# Designing a Minibinder Against a GyrI-like Domain

## How the starting design sits

The target is a GyrI-like domain-containing protein from Bacteroidales, and the binder is a 92-residue minibinder. Everything said here about structure and binding is a computed inference, not an experimental observation.

Target sequence: MRITTVKAKKVMKFTTNATLKDLDKYTGTKPSELYAEAQRCGYQTMEPQIWQYTGPDGKPDTVFKLEIMLPIIGDGNGLKPEGFEIGEAKEFKALQTLHEGPWAELGPVYCKLMKHVADNALQTTGVTREVYIRCDFENQENCITEVMIGLV

Starting design: MSRRRLSRAERRRLRPKLRKAAEELARVLLEYSGLPLSPEEREEALRELAEQLKEAMVEDYDRTGEPLGRVRVELGGEIYSLHINYERILNQ

Here is the predicted structure of the unmutated complex.
């Protein structure tokens, strides 16, 4: 794991308030809808998709901001996004690690990152990102996910 | 079970169908990259990038046969992983 700063990039994004209890109603639908909408509006899309969380604390009922972001390039075809917006994944300083394996194992990854934060007296922003480098729905052991804890 | 690869003749027929999309993508990607190129350097980079993207698309489609694919290309020291909609490109 390492400290890094990622550059800003143009995105199409879906933004909502969510809890851990209701998260999957957005994460199960919005990623594919977002891809389709970016294509309809004439943007070139890229990997990886970025999910950004502002204010989660691990408790099931805590409300946090969810941003599901798809990198885009180009100027589009003049159509306006419906249900989504053009925006920016901002420059992001973070403690970062790569997780190779099932998404069900992400909880322990966050625990390791938060232990490192505590051990090194790092100050967090309350913003985290999951960057889906490689998705293999049929064999999740091949998945590669970048997990980022935002730092002051 | 391995997917059958395309013949040389099938790949030859595929390339012209992908050329316009590859050229368009090259222009958009080069602009996005922000590389500081002279007009002459830009024209050369566009030709080279379009050819690389076209060949990457041919190989990707040959390997998978899927209507949606992706290609990776290096430009200016960065790697871009671009989504390609072969169904849209090839059915026009």
């Amino acid at each position: 794991m390492r400290i890094t700063t990622v550059k800003a990039k143009k995105v199409m994004k879906f933004t909502t308030n969510a809890t851990l209890k209701d998260l999957d109603k957005y994460t199960g639908t919005k990623p594919s809808e977002l891809y389709a909408e970016a294509q309809r509006c004439g943007y070139q899309t890229m990997e990886p998709q970025i999910w950004q969380y502002t204010g989660p604390d691990g408790k099931p009922d805590t409300v946090f901001k969810l941003e599901i972001m798809l990198p885009i390039i180009g100027d589009g075809n003049g159509l306006k996004p419906e249900g989504f917006e053009i925006g920016e994944a901002k420059e992001f300083k973070a403690l970062q690690t790569l997780h190779e394996g099932p998404w069900a194992e992400l909880g322990p990854v966050y625990c390791k990152l938060m232990k490192h934060v505590a051990d090194n007296a790092l100050q967090t922003t309350g913003v985290t990102r999951e960057v889906y480098i490689r998705c293999d729905f049929e064999n999740q052991e091949n998945c590669i996910t970048e997990v980022m804890i935002g730092l002051v | 079970m391995s997917r059958r690869r395309l013949s040389r003749a099938e790949r030859r027929r595929l390339r012209p169908k992908l050329r316009k999309a590859a050229e368009e993508l090259a222009r958009v990607l080069l602009e996005y990259s922000g590389l500081p190129l002279s007009p002459e350097e830009r024209e050369e980079a566009l030709r080279e990038l379009a050819e690389q993207l076209k060949e990457a698309m041919v190989e990707d489609y040959d390997r998978t046969g899927e209507p949606l694919g992706r290609v990776r290309v290096e430009l200016g020291g960065e790697i871009y992983s671009l989504h390609i909609n072969y169904e849209r490109i090839l059915n026009q």

The binder meets the target with one helix and two strands. On helix 1, Leu25 rests on the target's Gln44, Val28 and Leu29 lie against its Ile73, and Tyr32 covers both Ile73 and Met46. Glu31 sits near the target's Asp75, a pairing of like charges. On strand 1, Arg70 forms a salt bridge with the target's Glu47.

Strand 2 runs along the target loop from Gln44 to Glu47. Ser81 pairs with Glu47 and His83 with Thr45, both backbone to backbone, while Leu82 covers Met46. At the strand's start, Glu78 forms a salt bridge with the target's Lys7. On helix 3, Arg88 hydrogen-bonds to the target's Gln39. This design is the first reference.

## Helix 1 and the strands facing the Gln44–Glu47 loop

The p.Val28Ile + p.His83Asn variant looks, by prediction, like a better binder than the reference. Ile28 stays against the target's Ile73, as Val28 did. Asn83 keeps the strand pairing with Thr45 and adds a hydrogen bond to Glu47, though it gives up His83's packing on Tyr35 and Met46. A small polar side chain probably suits this polar stretch of loop, but the two swaps arrive together. Both are carried into the new reference.

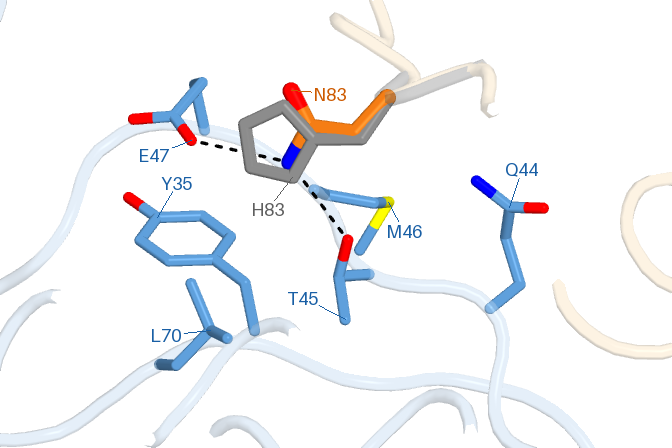
Close-up of p.His83Asn, with the old side chain gray, the new one orange and the target's Tyr35, Gln44, Thr45, Met46, Glu47 and Leu70 blue. Here and below, any dashes link polar atoms that lie close in one sampled model; the description keeps to bonds found in a majority of the models.

The predicted affinity of the p.Tyr32Asn + p.Leu82Asn variant, set against the reference, comes out far behind. In the reference, Tyr32 covers the target's Ile73 and Leu82 covers Met46. The variant yields no trustworthy bound arrangement, so its own contacts cannot be read. Putting polar side chains against two nonpolar target residues is a plausible cause, though the pair cannot say which swap matters more. The reference stands.

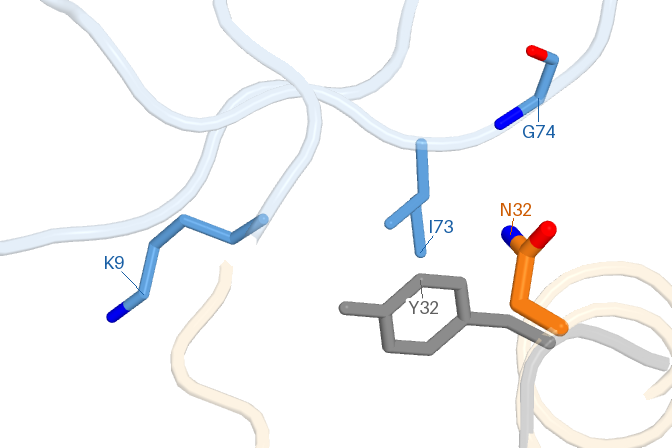
Close-up of p.Tyr32Asn, laid onto the earlier design's pose, with the target's Lys9, Ile73 and Gly74.

A change is made to the binder: p.Arg70Met + p.Tyr80Trp + p.Asn83Glu. The predicted outcome for binding is a large decline. Before the change, Arg70 holds the target's Glu47 in a salt bridge, Tyr80 lies on Met46, and Asn83 bonds to Thr45 and Glu47. Afterwards no dependable pose emerges. Glu83 would bring a negative charge close to the target's own Glu47, which may explain part of the drop, but three swaps are entangled here. The reference is kept.

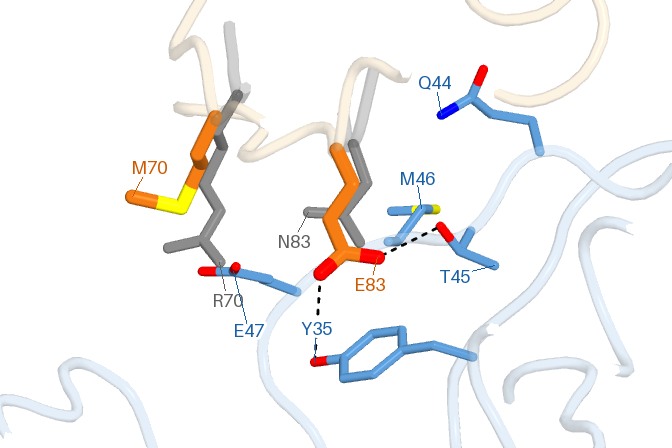
Close-up of p.Asn83Glu and p.Arg70Met, with the target's Tyr35, Gln44, Thr45, Met46 and Glu47.

Entry for p.Ile28Leu + p.Ser81His; relative to the reference, predicted binding persists about unchanged. Leu28 only grazes the target's Gln44, Ile73 and Gly74, where Ile28 sat firmly on Ile73. His81 retains the backbone pairing with Glu47, as expected of a bond that does not use the side chain. Tyr80 also loses Met46. Why these losses cost so little is not evident from the contacts. The reference does not change.

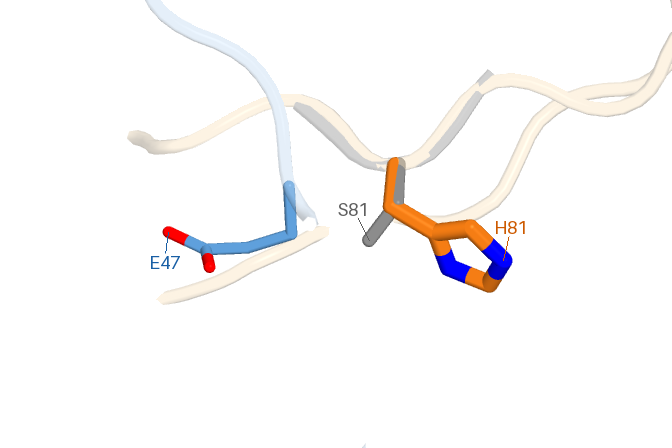
Close-up of p.Ser81His, with the target's Glu47.

Benchmarked against the reference, the p.Ser81Thr + p.Arg88Val variant is ranked about equally for predicted binding. Thr81 keeps the pairing with the target's Glu47 and now packs against it too. Val88 settles on Gly42, where Arg88 had no lasting contact. The whole pose shifts: Leu25 reaches Ile73 and Leu68 reaches Gln39, while Tyr32 trades Ile73 for Lys9. Arg70's packing on Glu47 and Glu78's salt bridge with Lys7 disappear. Gains and losses seem to offset each other, and the reference remains.

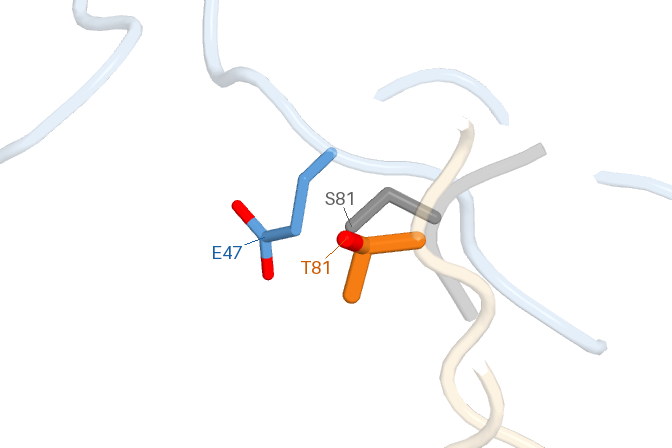
Close-up of p.Ser81Thr, with the target's Glu47.

## The Glu78 end of strand 2 and neighbouring Leu82

The p.Glu78Ala + p.Leu82Asn + p.Arg88Ile variant looks, by prediction, like a far worse binder than the reference. Glu78 has been bridging to the target's Lys7 and Leu82 covering Met46, while Arg88 makes no steady contact. The prediction finds no convincing placement for the new side chains. Losing the charge opposite Lys7, or setting a polar residue against Met46, could each be harmful; the trio does not separate them. The reference holds.

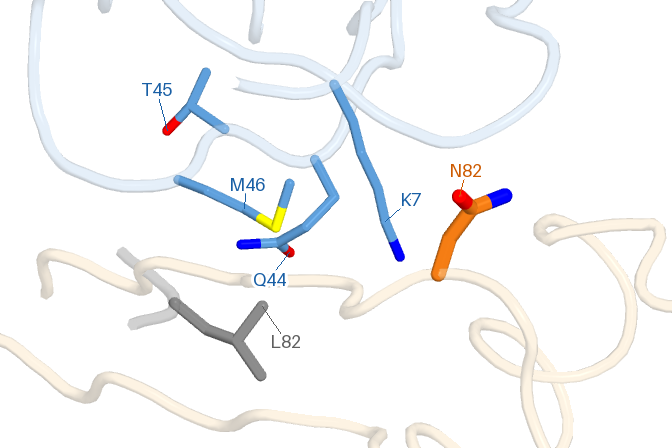
Close-up of p.Leu82Asn, laid onto the earlier design's pose, with the target's Lys7, Gln44, Thr45 and Met46.

The predicted affinity of the p.Glu78Met variant, set against the reference, comes out far behind. This swap stands alone, so the drop belongs to position 78. Glu78 forms a salt bridge with the target's Lys7; methionine, being uncharged, cannot. That is the likeliest reason, although losing one surface contact hardly accounts for the failure to obtain a reliable pose. The reference stays in place.

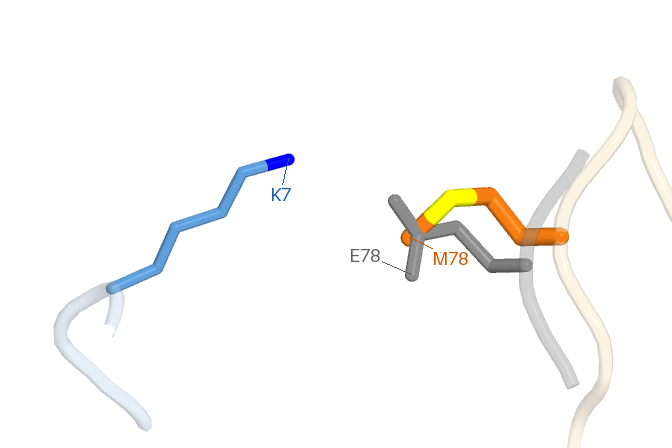
Close-up of p.Glu78Met, laid onto the earlier design's pose, with the target's Lys7.

A change is made to the binder: p.Glu78Asn + p.Asn85Tyr. The predicted outcome for binding is a decline. Asn78 has no lasting contact with the target, whereas Glu78 bridged to Lys7. Tyr85 exchanges Asn85's hydrogen bond to the target's Gln39 for packing on that residue, and adds a hydrogen bond to Thr45. Tyr80 drops away from Met46. The missing charge at 78 may weigh more than the new tyrosine contacts, but that is an inference from a joint change. The reference is retained.

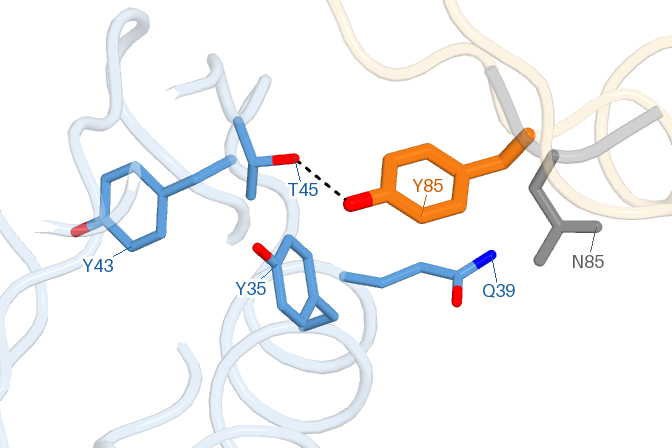
Close-up of p.Asn85Tyr, with the target's Tyr35, Gln39, Tyr43 and Thr45.

Entry for p.Leu29Phe + p.Leu82His; relative to the reference, predicted binding deteriorates sharply. Leu29 lies on the target's Ile73 and Leu82 on its Met46, and no believable pose survives the double swap. Histidine is more polar than leucine and so probably a poorer partner for Met46, while phenylalanine is bulkier than the leucine it replaces. Either could be at fault. The reference is unchanged.

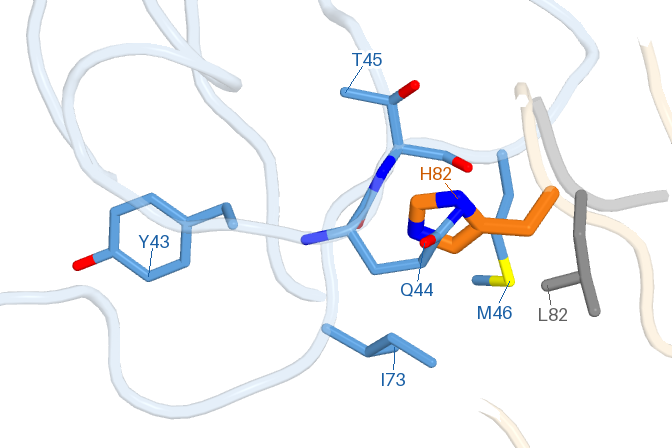
Close-up of p.Leu82His, laid onto the earlier design's pose, with the target's Tyr43, Gln44, Thr45, Met46 and Ile73.

## Strand 1 and the aromatic residue of helix 1

Benchmarked against the reference, the p.Arg70Ile variant is ranked higher for predicted binding. Ile70 still packs on the target's Glu47 but gives up the salt bridge. Meanwhile Asn83, itself untouched, gains packing on Met46 and a side-chain hydrogen bond to that residue's backbone. The better-engaged Asn83 may more than repay the lost charge pairing. Since this is a single swap, the gain can be credited to it, and p.Arg70Ile joins the reference.

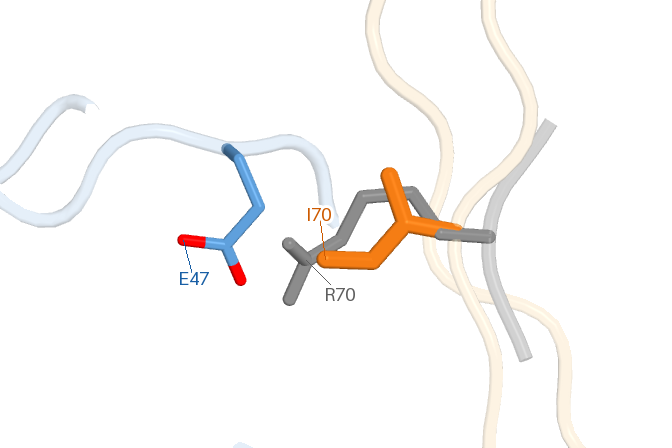
Close-up of p.Arg70Ile, with the target's Glu47.

The p.Ser7Thr + p.Tyr32Asp + p.Leu90Met variant looks, by prediction, like neither a clearly better nor a clearly worse binder than the reference. Asp32 keeps contact with the target's Ile73 but loses Tyr32's hold on Met46. Positions 7 and 90 have no steady target contact before or after. Ser81 gains packing on Glu47, which may compensate in part; otherwise the contacts do not explain the even result. The reference is not replaced.

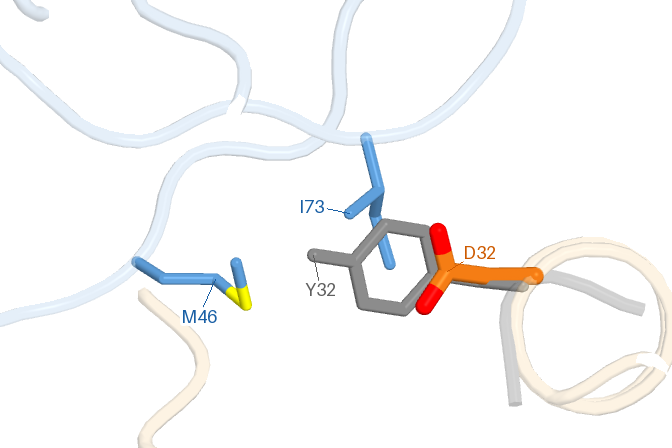
Close-up of p.Tyr32Asp, with the target's Met46 and Ile73.

The predicted affinity of the p.Glu78Asp + p.Leu82Val + p.Arg88Tyr variant, set against the reference, comes out behind. In this reference Glu78 only brushes the target's Lys7, and the shorter Asp78 makes no lasting contact at all. Val82 stays on Met46, Tyr88 touches Gln39 as lightly as Arg88 did, and Asn85 gains packing on Gln39. The smaller side chains at 78 and 82 may both contribute, but their shares are unknown. The reference carries on.

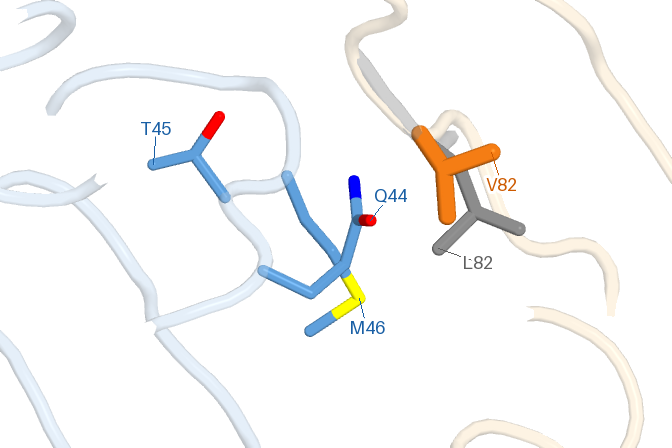
Close-up of p.Leu82Val, with the target's Gln44, Thr45 and Met46.

## Position 83 and its surroundings

A change is made to the binder: p.Ile28Gly + p.Tyr80Asn + p.Asn83Thr. The predicted outcome for binding is a large decline. Ile28 had covered the target's Ile73, Tyr80 had brushed Met46, and Asn83 had engaged everything from Gln44 to Glu47, plus Tyr35. The variant's pose is too uncertain to interpret. Glycine has no side chain to cover Ile73, which probably hurts, but the other two swaps may hurt as well. The reference stays.

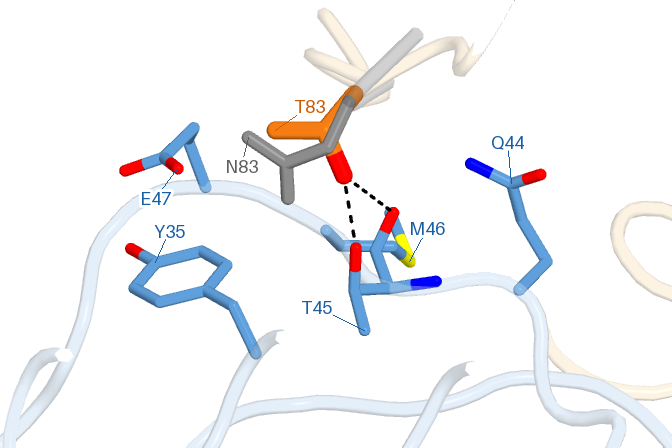
Close-up of p.Asn83Thr, with the target's Tyr35, Gln44, Thr45, Met46 and Glu47.

Entry for p.Tyr32His + p.Ser81Gln + p.Asn83Ser; relative to the reference, predicted binding deteriorates sharply. Here the contacts can be read. His32 keeps the target's Ile73 but loses Met46. Gln81 preserves the pairing with Glu47 and packs on it. Ser83 still pairs with Thr45, yet it no longer packs on Met46 or Glu47 and loses the hydrogen bond to Met46's backbone. Serine is smaller than asparagine and likely covers less, though the trio shares the blame. The reference persists.

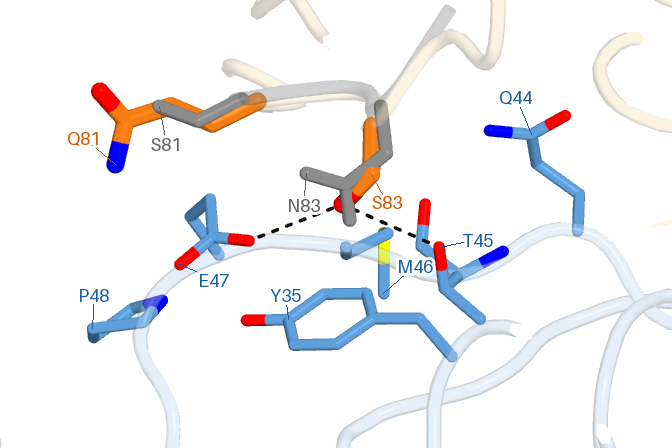
Close-up of p.Asn83Ser and p.Ser81Gln, with the target's Tyr35, Gln44, Thr45, Met46, Glu47 and Pro48.

Benchmarked against the reference, the p.Tyr32Trp + p.Asn83Gln + p.Asn85Thr variant is ranked far lower for predicted binding. Tyr32 had covered the target's Met46 and Ile73, Asn83 had held the loop, and Asn85 had hydrogen-bonded to Gln39. None of the replacements can be placed with confidence. Tryptophan and glutamine are both larger than the residues they replace, so crowding is possible, but unproven. The reference is kept as it was.

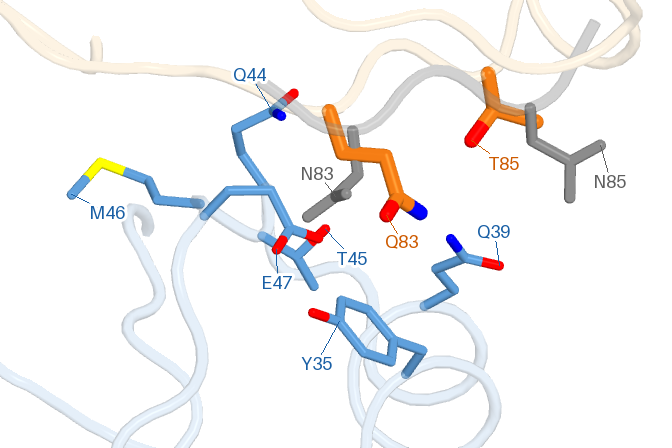
Close-up of p.Asn83Gln and p.Asn85Thr, with the target's Tyr35, Gln39, Gln44, Thr45, Met46 and Glu47.

The p.Glu44Arg + p.Leu82Ile + p.Asn83Gly variant looks, by prediction, like a far worse binder than the reference. Glu44, on helix 2, has no steady contact with the target, while Leu82 covers Met46 and Asn83 grips the loop. The variant's pose is unreliable. Isoleucine is nonpolar like leucine, whereas glycine removes Asn83's side chain altogether, so position 83 is the likelier source of trouble. The reference remains in force.

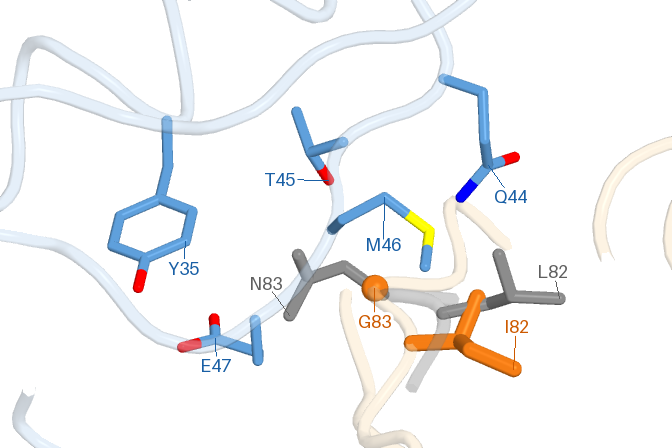
Close-up of p.Asn83Gly and p.Leu82Ile, with the target's Tyr35, Gln44, Thr45, Met46 and Glu47.

## The paired edge of strand 2

The predicted affinity of the p.Tyr61Ile + p.Ser81Ala + p.Leu90Met variant, set against the reference, comes out ahead. Ala81 keeps the backbone pairing with the target's Glu47, which needs no particular side chain. Positions 61 and 90 lack steady target contacts both before and after. The one visible gain is Arg88 packing on Gln39, too little to explain the improvement or to assign it to one swap. All three enter the reference.

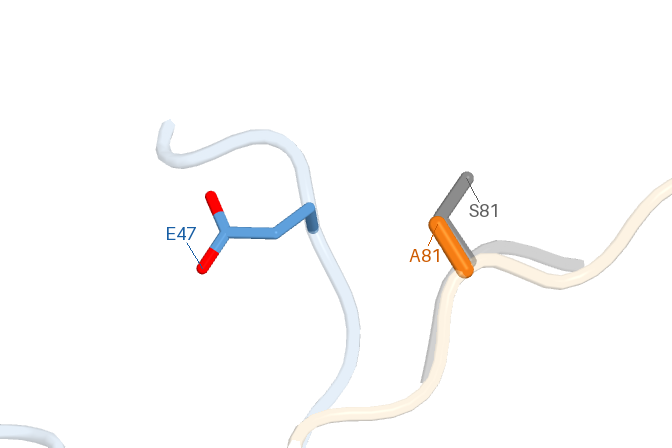
Close-up of p.Ser81Ala, with the target's Glu47.

A change is made to the binder: p.Asn83His. The predicted outcome for binding is a decline. His83 keeps the pairing with the target's Thr45 and the packing on Tyr35, Thr45, Met46 and Glu47, but loses the side-chain hydrogen bond to Met46's backbone. Glu78 regains its salt bridge with Lys7 and Ala81 packs on Glu47, without rescuing the result. The lost hydrogen bond is the probable cause, and as a single swap this one speaks directly for asparagine. The reference stands.

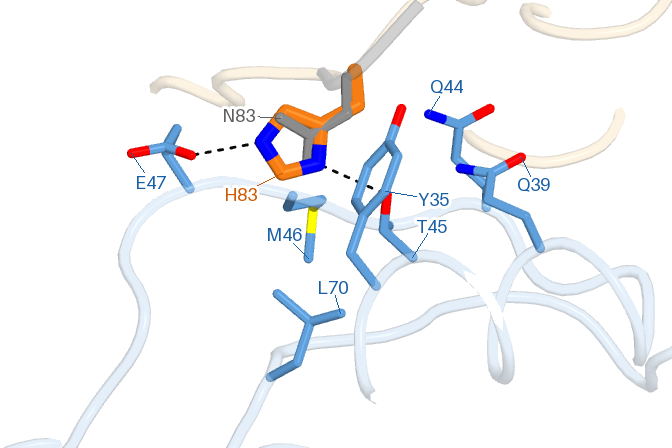
Close-up of p.Asn83His, with the target's Tyr35, Gln39, Gln44, Thr45, Met46, Glu47 and Leu70.

## The whole interface and what this target wants

The overall best is therefore the reference formed with p.Tyr61Ile + p.Ser81Ala + p.Leu90Met, which also carries p.Val28Ile, p.His83Asn and p.Arg70Ile. It is predicted to bind far better than the starting design.

Final design: MSRRRLSRAERRRLRPKLRKAAEELARILLEYSGLPLSPEEREEALRELAEQLKEAMVEDIDRTGEPLGIVRVELGGEIYALNINYERIMNQ

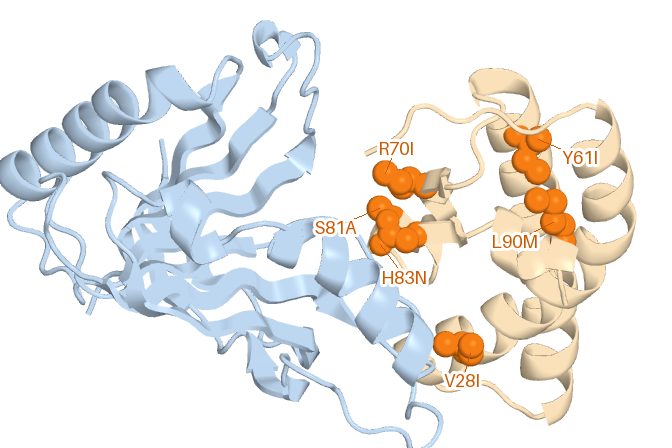
The whole final complex, with the target pale blue, the binder pale orange and the side chains that differ from the start shown as orange spheres.

The predictions favor a binder strand laid along the target's Gln44–Glu47 loop, with asparagine at position 83 as its centre. Histidine there is predicted to be worse on its own; glutamate, threonine, serine, glutamine and glycine appear only in losing combinations. A negative charge beside the target's Glu47 looks especially unwise.

Next to it, position 82 appears to want leucine against Met46. Asparagine, histidine, valine and isoleucine all accompany declines, though never alone. Position 81 contributes mainly through its backbone: alanine, threonine and histidine all keep the pairing without a predicted loss, and glutamine keeps it too, though within a losing trio. At position 70, nonpolar isoleucine is favored over arginine, despite the lost salt bridge.

On helix 1, position 28 calls for a nonpolar side chain facing Ile73; isoleucine serves, leucine comes out about even in a pair, and glycine appears in a failure. Tyr32 covers Met46 and Ile73, but the even result with aspartate leaves its importance open.

Glutamate is the safest choice at position 78. Methionine alone is predicted to be far worse, and alanine, asparagine and aspartate all accompany declines. Yet the salt bridge with Lys7 is absent from the final interface, so charge pairing cannot be the whole story. Near Gln39, Asn85 and Arg88 add lighter support. The predictions favor keeping what already fits the loop, and testing swaps singly wherever blame is still shared.